Q: The target is soluble cytochrome b562 from Kangiella: MNLLSKSLLAFIVTLSGTVYASEVRHYKGQDVNTVDEAIAVLKEYNPKLQALLESGELKPQDMGKIHEMTYSMENALKILEGSLKITQRNLEELHLSSERMETEKAKIYGKLYLDDAAFYTDKK

The starting design is a 91-residue minibinder: SKEEEERRKKNRKEALKLLDEYKKKVATKPDSEVKKVKEIIEGYTGKKVEPTSKGVIRALKDIAINIAYVGDDLTEKDVKFLEAVERALNQ

How does it sit on the target?

A: All structures and binding effects here are computed estimates, untested by experiment. Binder helix 3 supplies most contacts: its Ile65, Tyr69 and Val70 lie along the target helix spanning Lys78 to Ile86, and its Lys61 forms a salt bridge with target Asp116. Binder helix 1 reaches target Ile108 and Tyr109. Each trial modifies the best design so far, the parent sequence.

Q: Binder Lys24 touches target Ile108 and hydrogen-bonds to Tyr109, while the binder's loop residue Lys47 meets target Thr34 and Glu37. Is the K24R+K47M version a better binder?

A: Yes, it is predicted to be better, and becomes the parent sequence. Arg24 keeps lysine's contacts; Met47 keeps target Thr34 but loses the Glu37 salt bridge. A shifted pose brings binder Leu74 and Val79 against target Ile12 and Leu9. That hydrophobic contact may help, though neither replacement can be credited alone.

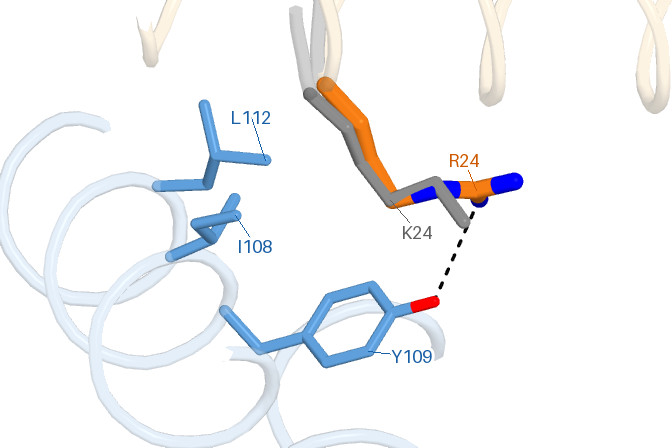
K24R beside target Ile108, Tyr109 and Leu112, with the old side chain gray, the new orange and the target's residues blue. Each close-up shows one of several predicted models, with close polar atoms joined by dashes; only those that persist from model to model count as bonds in the text.

Q: Binder Glu83, in helix 4, grazes target Leu9. Does E83L make a better or worse binder?

A: Neither; predicted binding stays comparable, and the parent sequence stands. Leucine settles against target Leu9, apparently adding little.

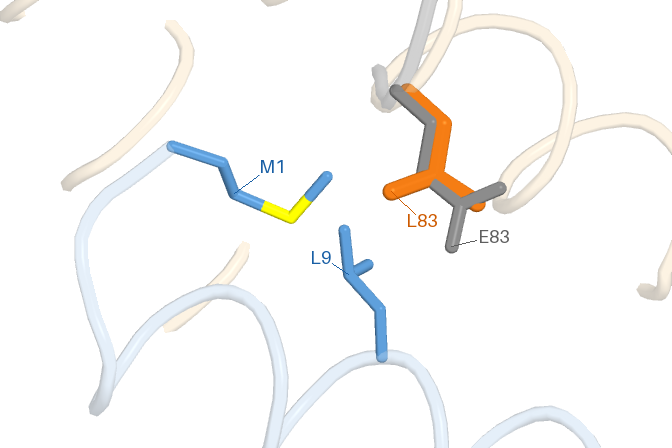
E83L near target Met1 and Leu9.

Q: Binder Tyr44, in helix 2, brushes target Tyr27. Would binding suffer with Y44L?

A: Yes, modeled binding suffers. Leu44 has no stable target contact, and the pose shifts, separating binder Glu14, Met47 and Val79 from the target. The aromatic ring may help position the binder indirectly.

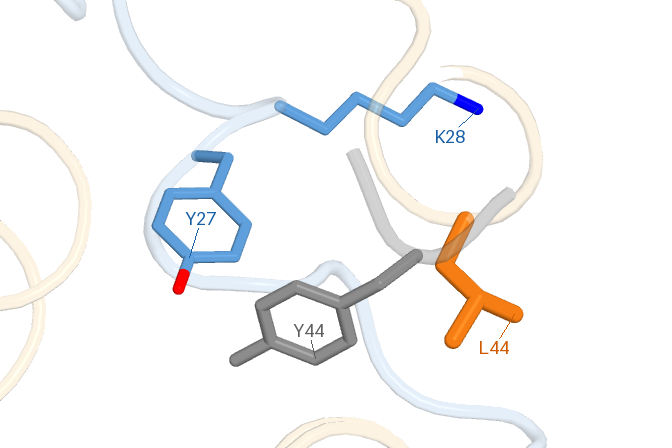
Y44L near target Tyr27 and Lys28.

Q: Binder Ile65 nestles against target Ile79, Gly82, Ser83 and Ile86; binder Thr45, in helix 2, has no steady partner. Is T45I+I65K likely to be harmful?

A: Yes, it is predicted to be very harmful. No reliable binding pose emerges, possibly because lysine brings a charge into a largely nonpolar patch.

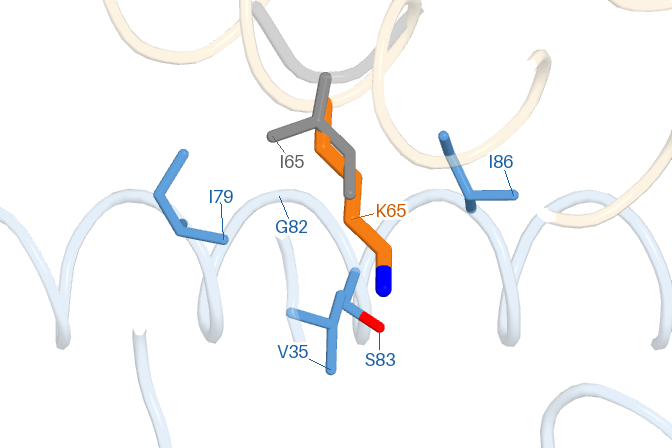
I65K laid onto the earlier pose, near target Ile79, Gly82, Ser83 and Ile86.

Q: Is I65K alone, at that same patch, better than the parent sequence?

A: No, it is a far poorer binder in the prediction, again lacking a reliable pose. This replacement suffices for the damage, probably because burying a charge is costly.

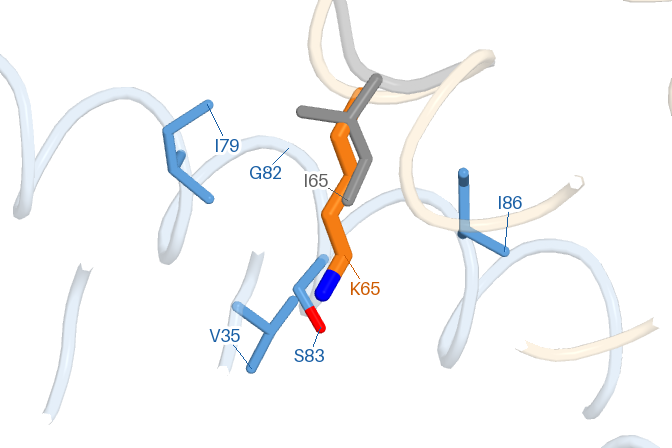
I65K alone laid onto the earlier pose, near target Val35, Ile79 and Ile86.

Q: Binder Lys61 bonds with target Ser83 and Asp116 and touches Ile86; binder Val70 touches target Lys78. Does K61R+V70E make a better or worse binder?

A: A far worse one by prediction, with no dependable pose. Arginine may not fit lysine's site, or glutamate may spoil valine's packing; the effects cannot be separated.

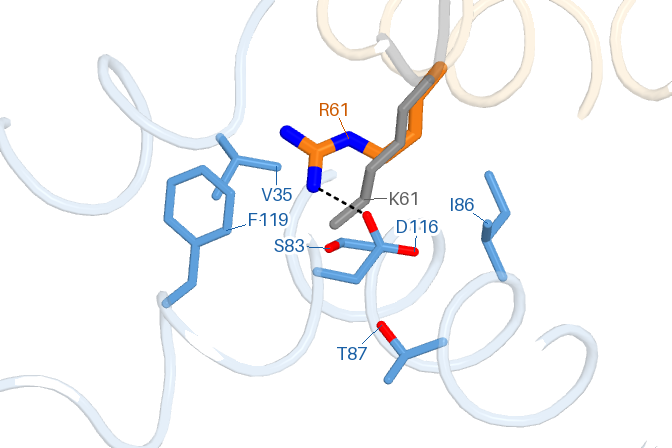
K61R near target Ser83, Ile86 and Asp116.

Q: Binder Tyr69 covers target Gly82, Lys85 and Ile86, and the binder's loop residue Leu74 touches target Ile12. Would binding suffer with Y69L+L74D?

A: Yes, binding is expected to suffer. In a shifted pose, Leu69 moves to target Lys78 and Ile79, while Asp74 has no lasting contact. Losing the ring's broad cover over glycine could matter, as could the new charge.

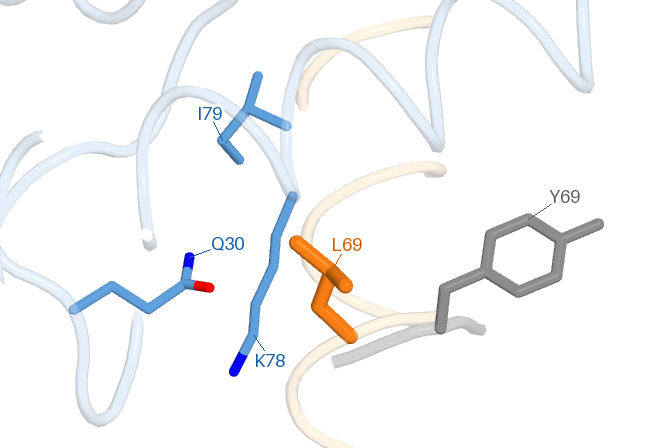
Y69L near target Lys78 and Ile79, with the old binder laid onto the new pose.

Q: In binder helix 1, Asn11 touches target Leu8 and Ile12, and Arg24 meets target Ile108 and Tyr109. Is N11E+R24K likely to be harmful?

A: Yes, the predicted harm is large. Lys24 keeps arginine's contacts, but Glu11 disengages, as do binder Leu74 and Val79. Glutamate may suit that hydrophobic stretch poorly, though R24K could contribute.

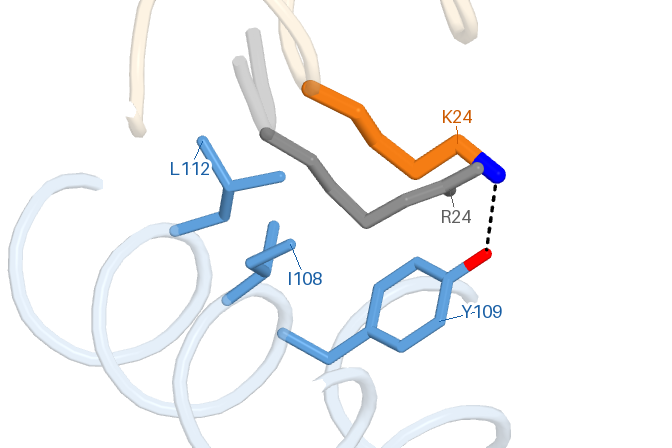
R24K near target Ile108, Tyr109 and Leu112.

Q: N11E+I63V changes the same asparagine along with binder Ile63, in helix 3, which lacks a steady target contact. Is this version better?

A: No, it is predicted to be poorer. Glu11 moves to target Leu15, Val63 skims target Tyr27, and binder Leu74 and Val79 again detach. The repetition casts suspicion on Glu11 without isolating it.

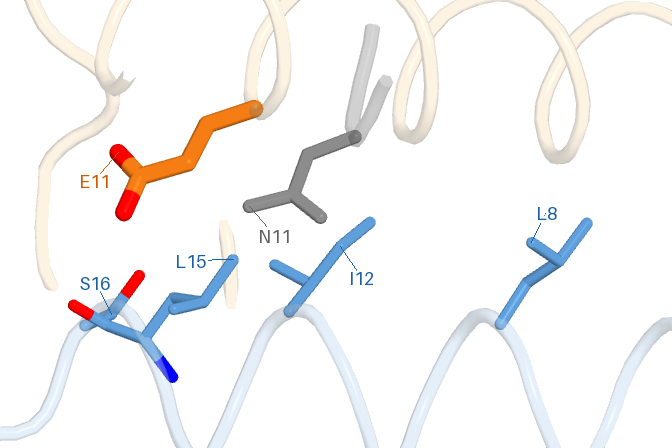
N11E near target Leu8, Ile12 and Leu15.

Q: Binder Leu74 rests on target Ile12. Does L74V make a better or worse binder?

A: A better one by prediction, and it becomes the parent sequence. Valine makes no steady target contact here, so the contacts do not explain the gain.

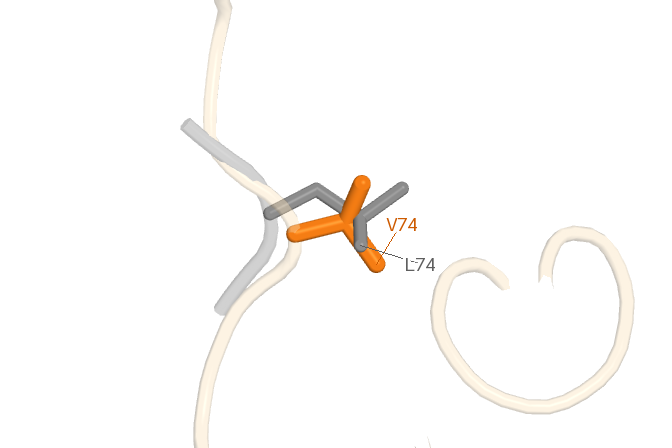
L74V, with the old binder laid onto the new pose and no target residue close enough to draw.

Q: Binder Leu16, in helix 1, leans on target Arg89, and binder Arg24 on target Ile108 and Tyr109. Would binding suffer with L16D+R24E?

A: Yes, computed binding suffers. Asp16 forms a salt bridge with target Arg89 and Glu24 keeps arginine's contacts, but a shift puts binder Lys23 near that same Arg89. Repulsion and lost packing may outweigh the bridge.

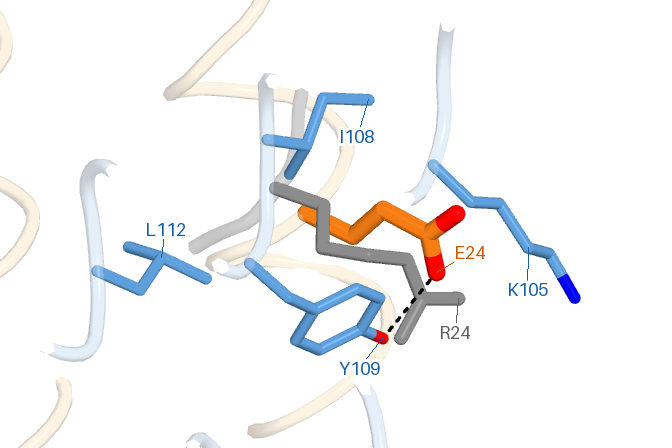
R24E near target Lys105, Ile108 and Tyr109.

Q: Binder Ile65 occupies the patch around target Gly82, while binder Lys77, in helix 4, has no steady partner. Is I65R+K77Y likely to be harmful?

A: Yes, severely so in the prediction. The binder adopts a different pose, with Tyr77 taking over the patch and Arg65 disengaged. This again suggests that the patch disfavors a positive charge.

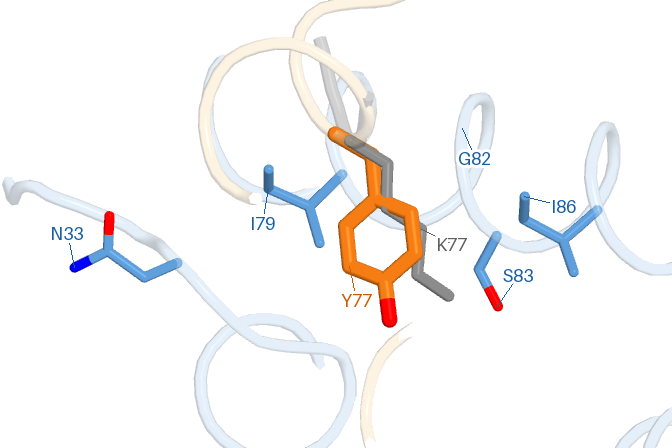
K77Y near target Ile79, Gly82, Ser83 and Ile86, with the old binder laid onto the new pose.

Q: Binder Val70 contacts target Lys78. Is the V70L version better?

A: No, it is modeled as poorer, although leucine reaches both target Lys78 and Ile79. The contacts offer no explanation; leucine's shape may fit less well.

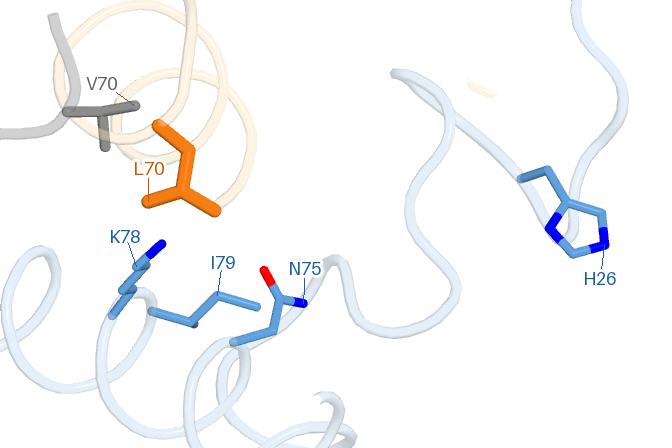
V70L near target Lys78 and Ile79.

Q: Binder Lys13, in helix 1, has no steady partner, and binder Leu16 touches target Arg89. Does K13E+L16Y make a better or worse binder?

A: A better one by prediction, and it becomes the parent sequence. Glu13 forms a salt bridge with target Arg89, and Tyr16 lies against target Ile86 and Arg89. As the pose shifts, binder Tyr69 hydrogen-bonds to that arginine, while binder Asp20 leaves it for target Tyr109. Surrounding arginine with an acid and aromatic rings plausibly helps, though each replacement's share is unknown.

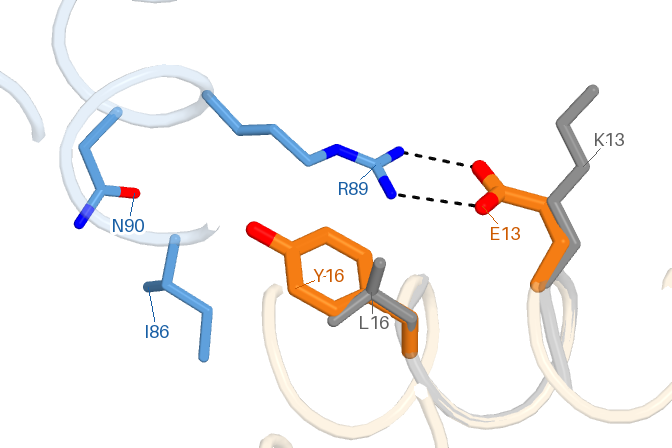
K13E+L16Y near target Ile86, Arg89 and Asn90, with the old binder laid onto the new pose.

Q: Binder Met47 touches target Thr34, and binder Val70 now meets target Lys78 and Ile79. Would binding suffer with M47R+V70I?

A: No, it is expected to hold steady, so the parent sequence stays. Arg47 touches target Asn33 and forms a salt bridge with Glu37, while Ile70 keeps valine's partners. Binder Val74 loses a contact it had acquired with target Phe11, so gains and losses may cancel.

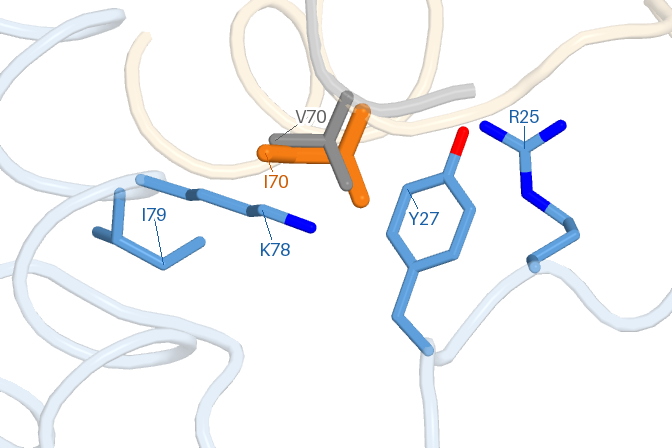
V70I near target Tyr27, Lys78 and Ile79.

Q: Binder Tyr16 lies against target Ile86 and Arg89. Is Y16D likely to be harmful?

A: Yes, harm is predicted. Asp16 pairs with target Arg89, but binder Glu13 loses its bridge and binder Lys23 approaches that positive charge. Position 16 seems to need packing more than charge.

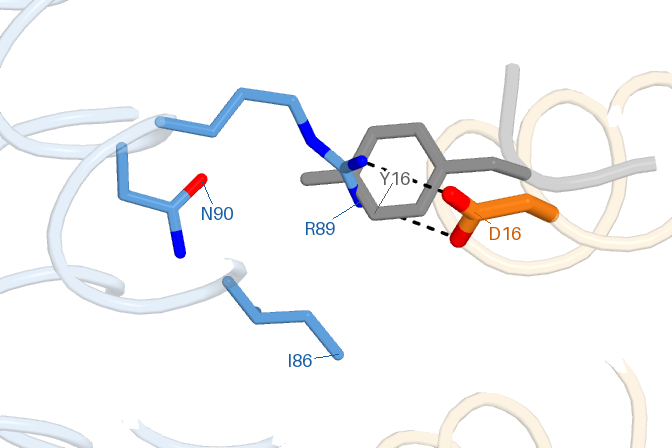
Y16D near target Ile86, Arg89 and Asn90.

Q: Binder Leu18, in helix 1, touches target Leu8, and binder Lys61 bonds with target Ser83 and Asp116. Is the L18I+K61L version better?

A: No, it is predicted to be poorer. Ile18 only grazes target Leu4. Leu61 touches target Ile86, Asp116 and Phe119 but cannot make lysine's hydrogen bond or salt bridge, a plausible cost that this trial does not isolate.

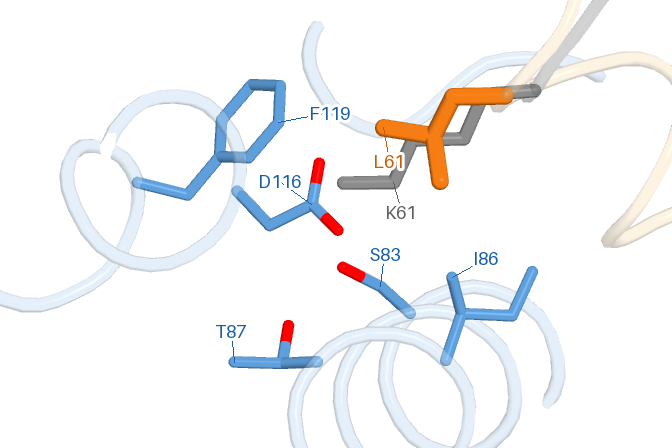
K61L near target Ser83, Ile86, Asp116 and Phe119.

Q: Which design is best overall?

A: The one carrying K13E+L16Y+K24R+K47M+L74V, which has a confidently modeled interface and is predicted to bind far better than the start: SKEEEERRKKNREEAYKLLDEYKRKVATKPDSEVKKVKEIIEGYTGMKVEPTSKGVIRALKDIAINIAYVGDDVTEKDVKFLEAVERALNQ

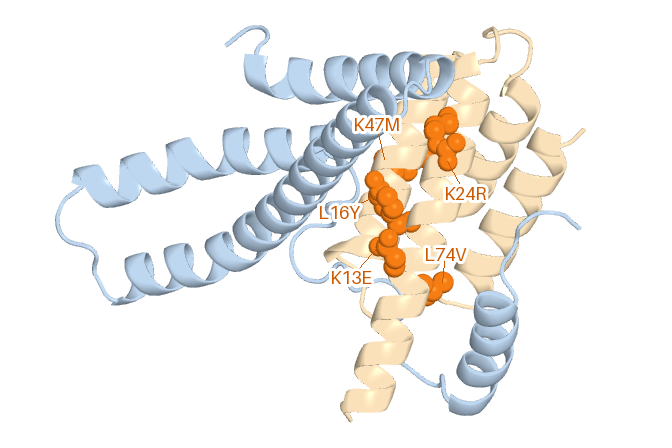
The final complex, with the target pale blue, the binder pale orange and side chains that differ from the start as orange spheres.

Q: What does this target want from a binder?

A: The predictions favor a helix 3 with nonpolar Ile65 against the patch around target Gly82, flanked by the binder's aromatic Tyr69 and a beta-branched residue at 70, with binder Lys61 reaching target Ser83 and Asp116. In binder helix 1, they favor Glu13 together with bulky Tyr16 around target Arg89, and the best design sets Arg24 against target Ile108 and Tyr109. Elsewhere in the binder, valine is preferred to leucine at 74, and tyrosine to leucine at 44.

They argue against positive charge at binder position 65, aspartate at 16 and leucine at 70. Less certainly, since the evidence comes from paired replacements, they also disfavor glutamate at 11 and replacing Lys61. An added salt bridge or hydrophobic contact does not by itself ensure better predicted binding.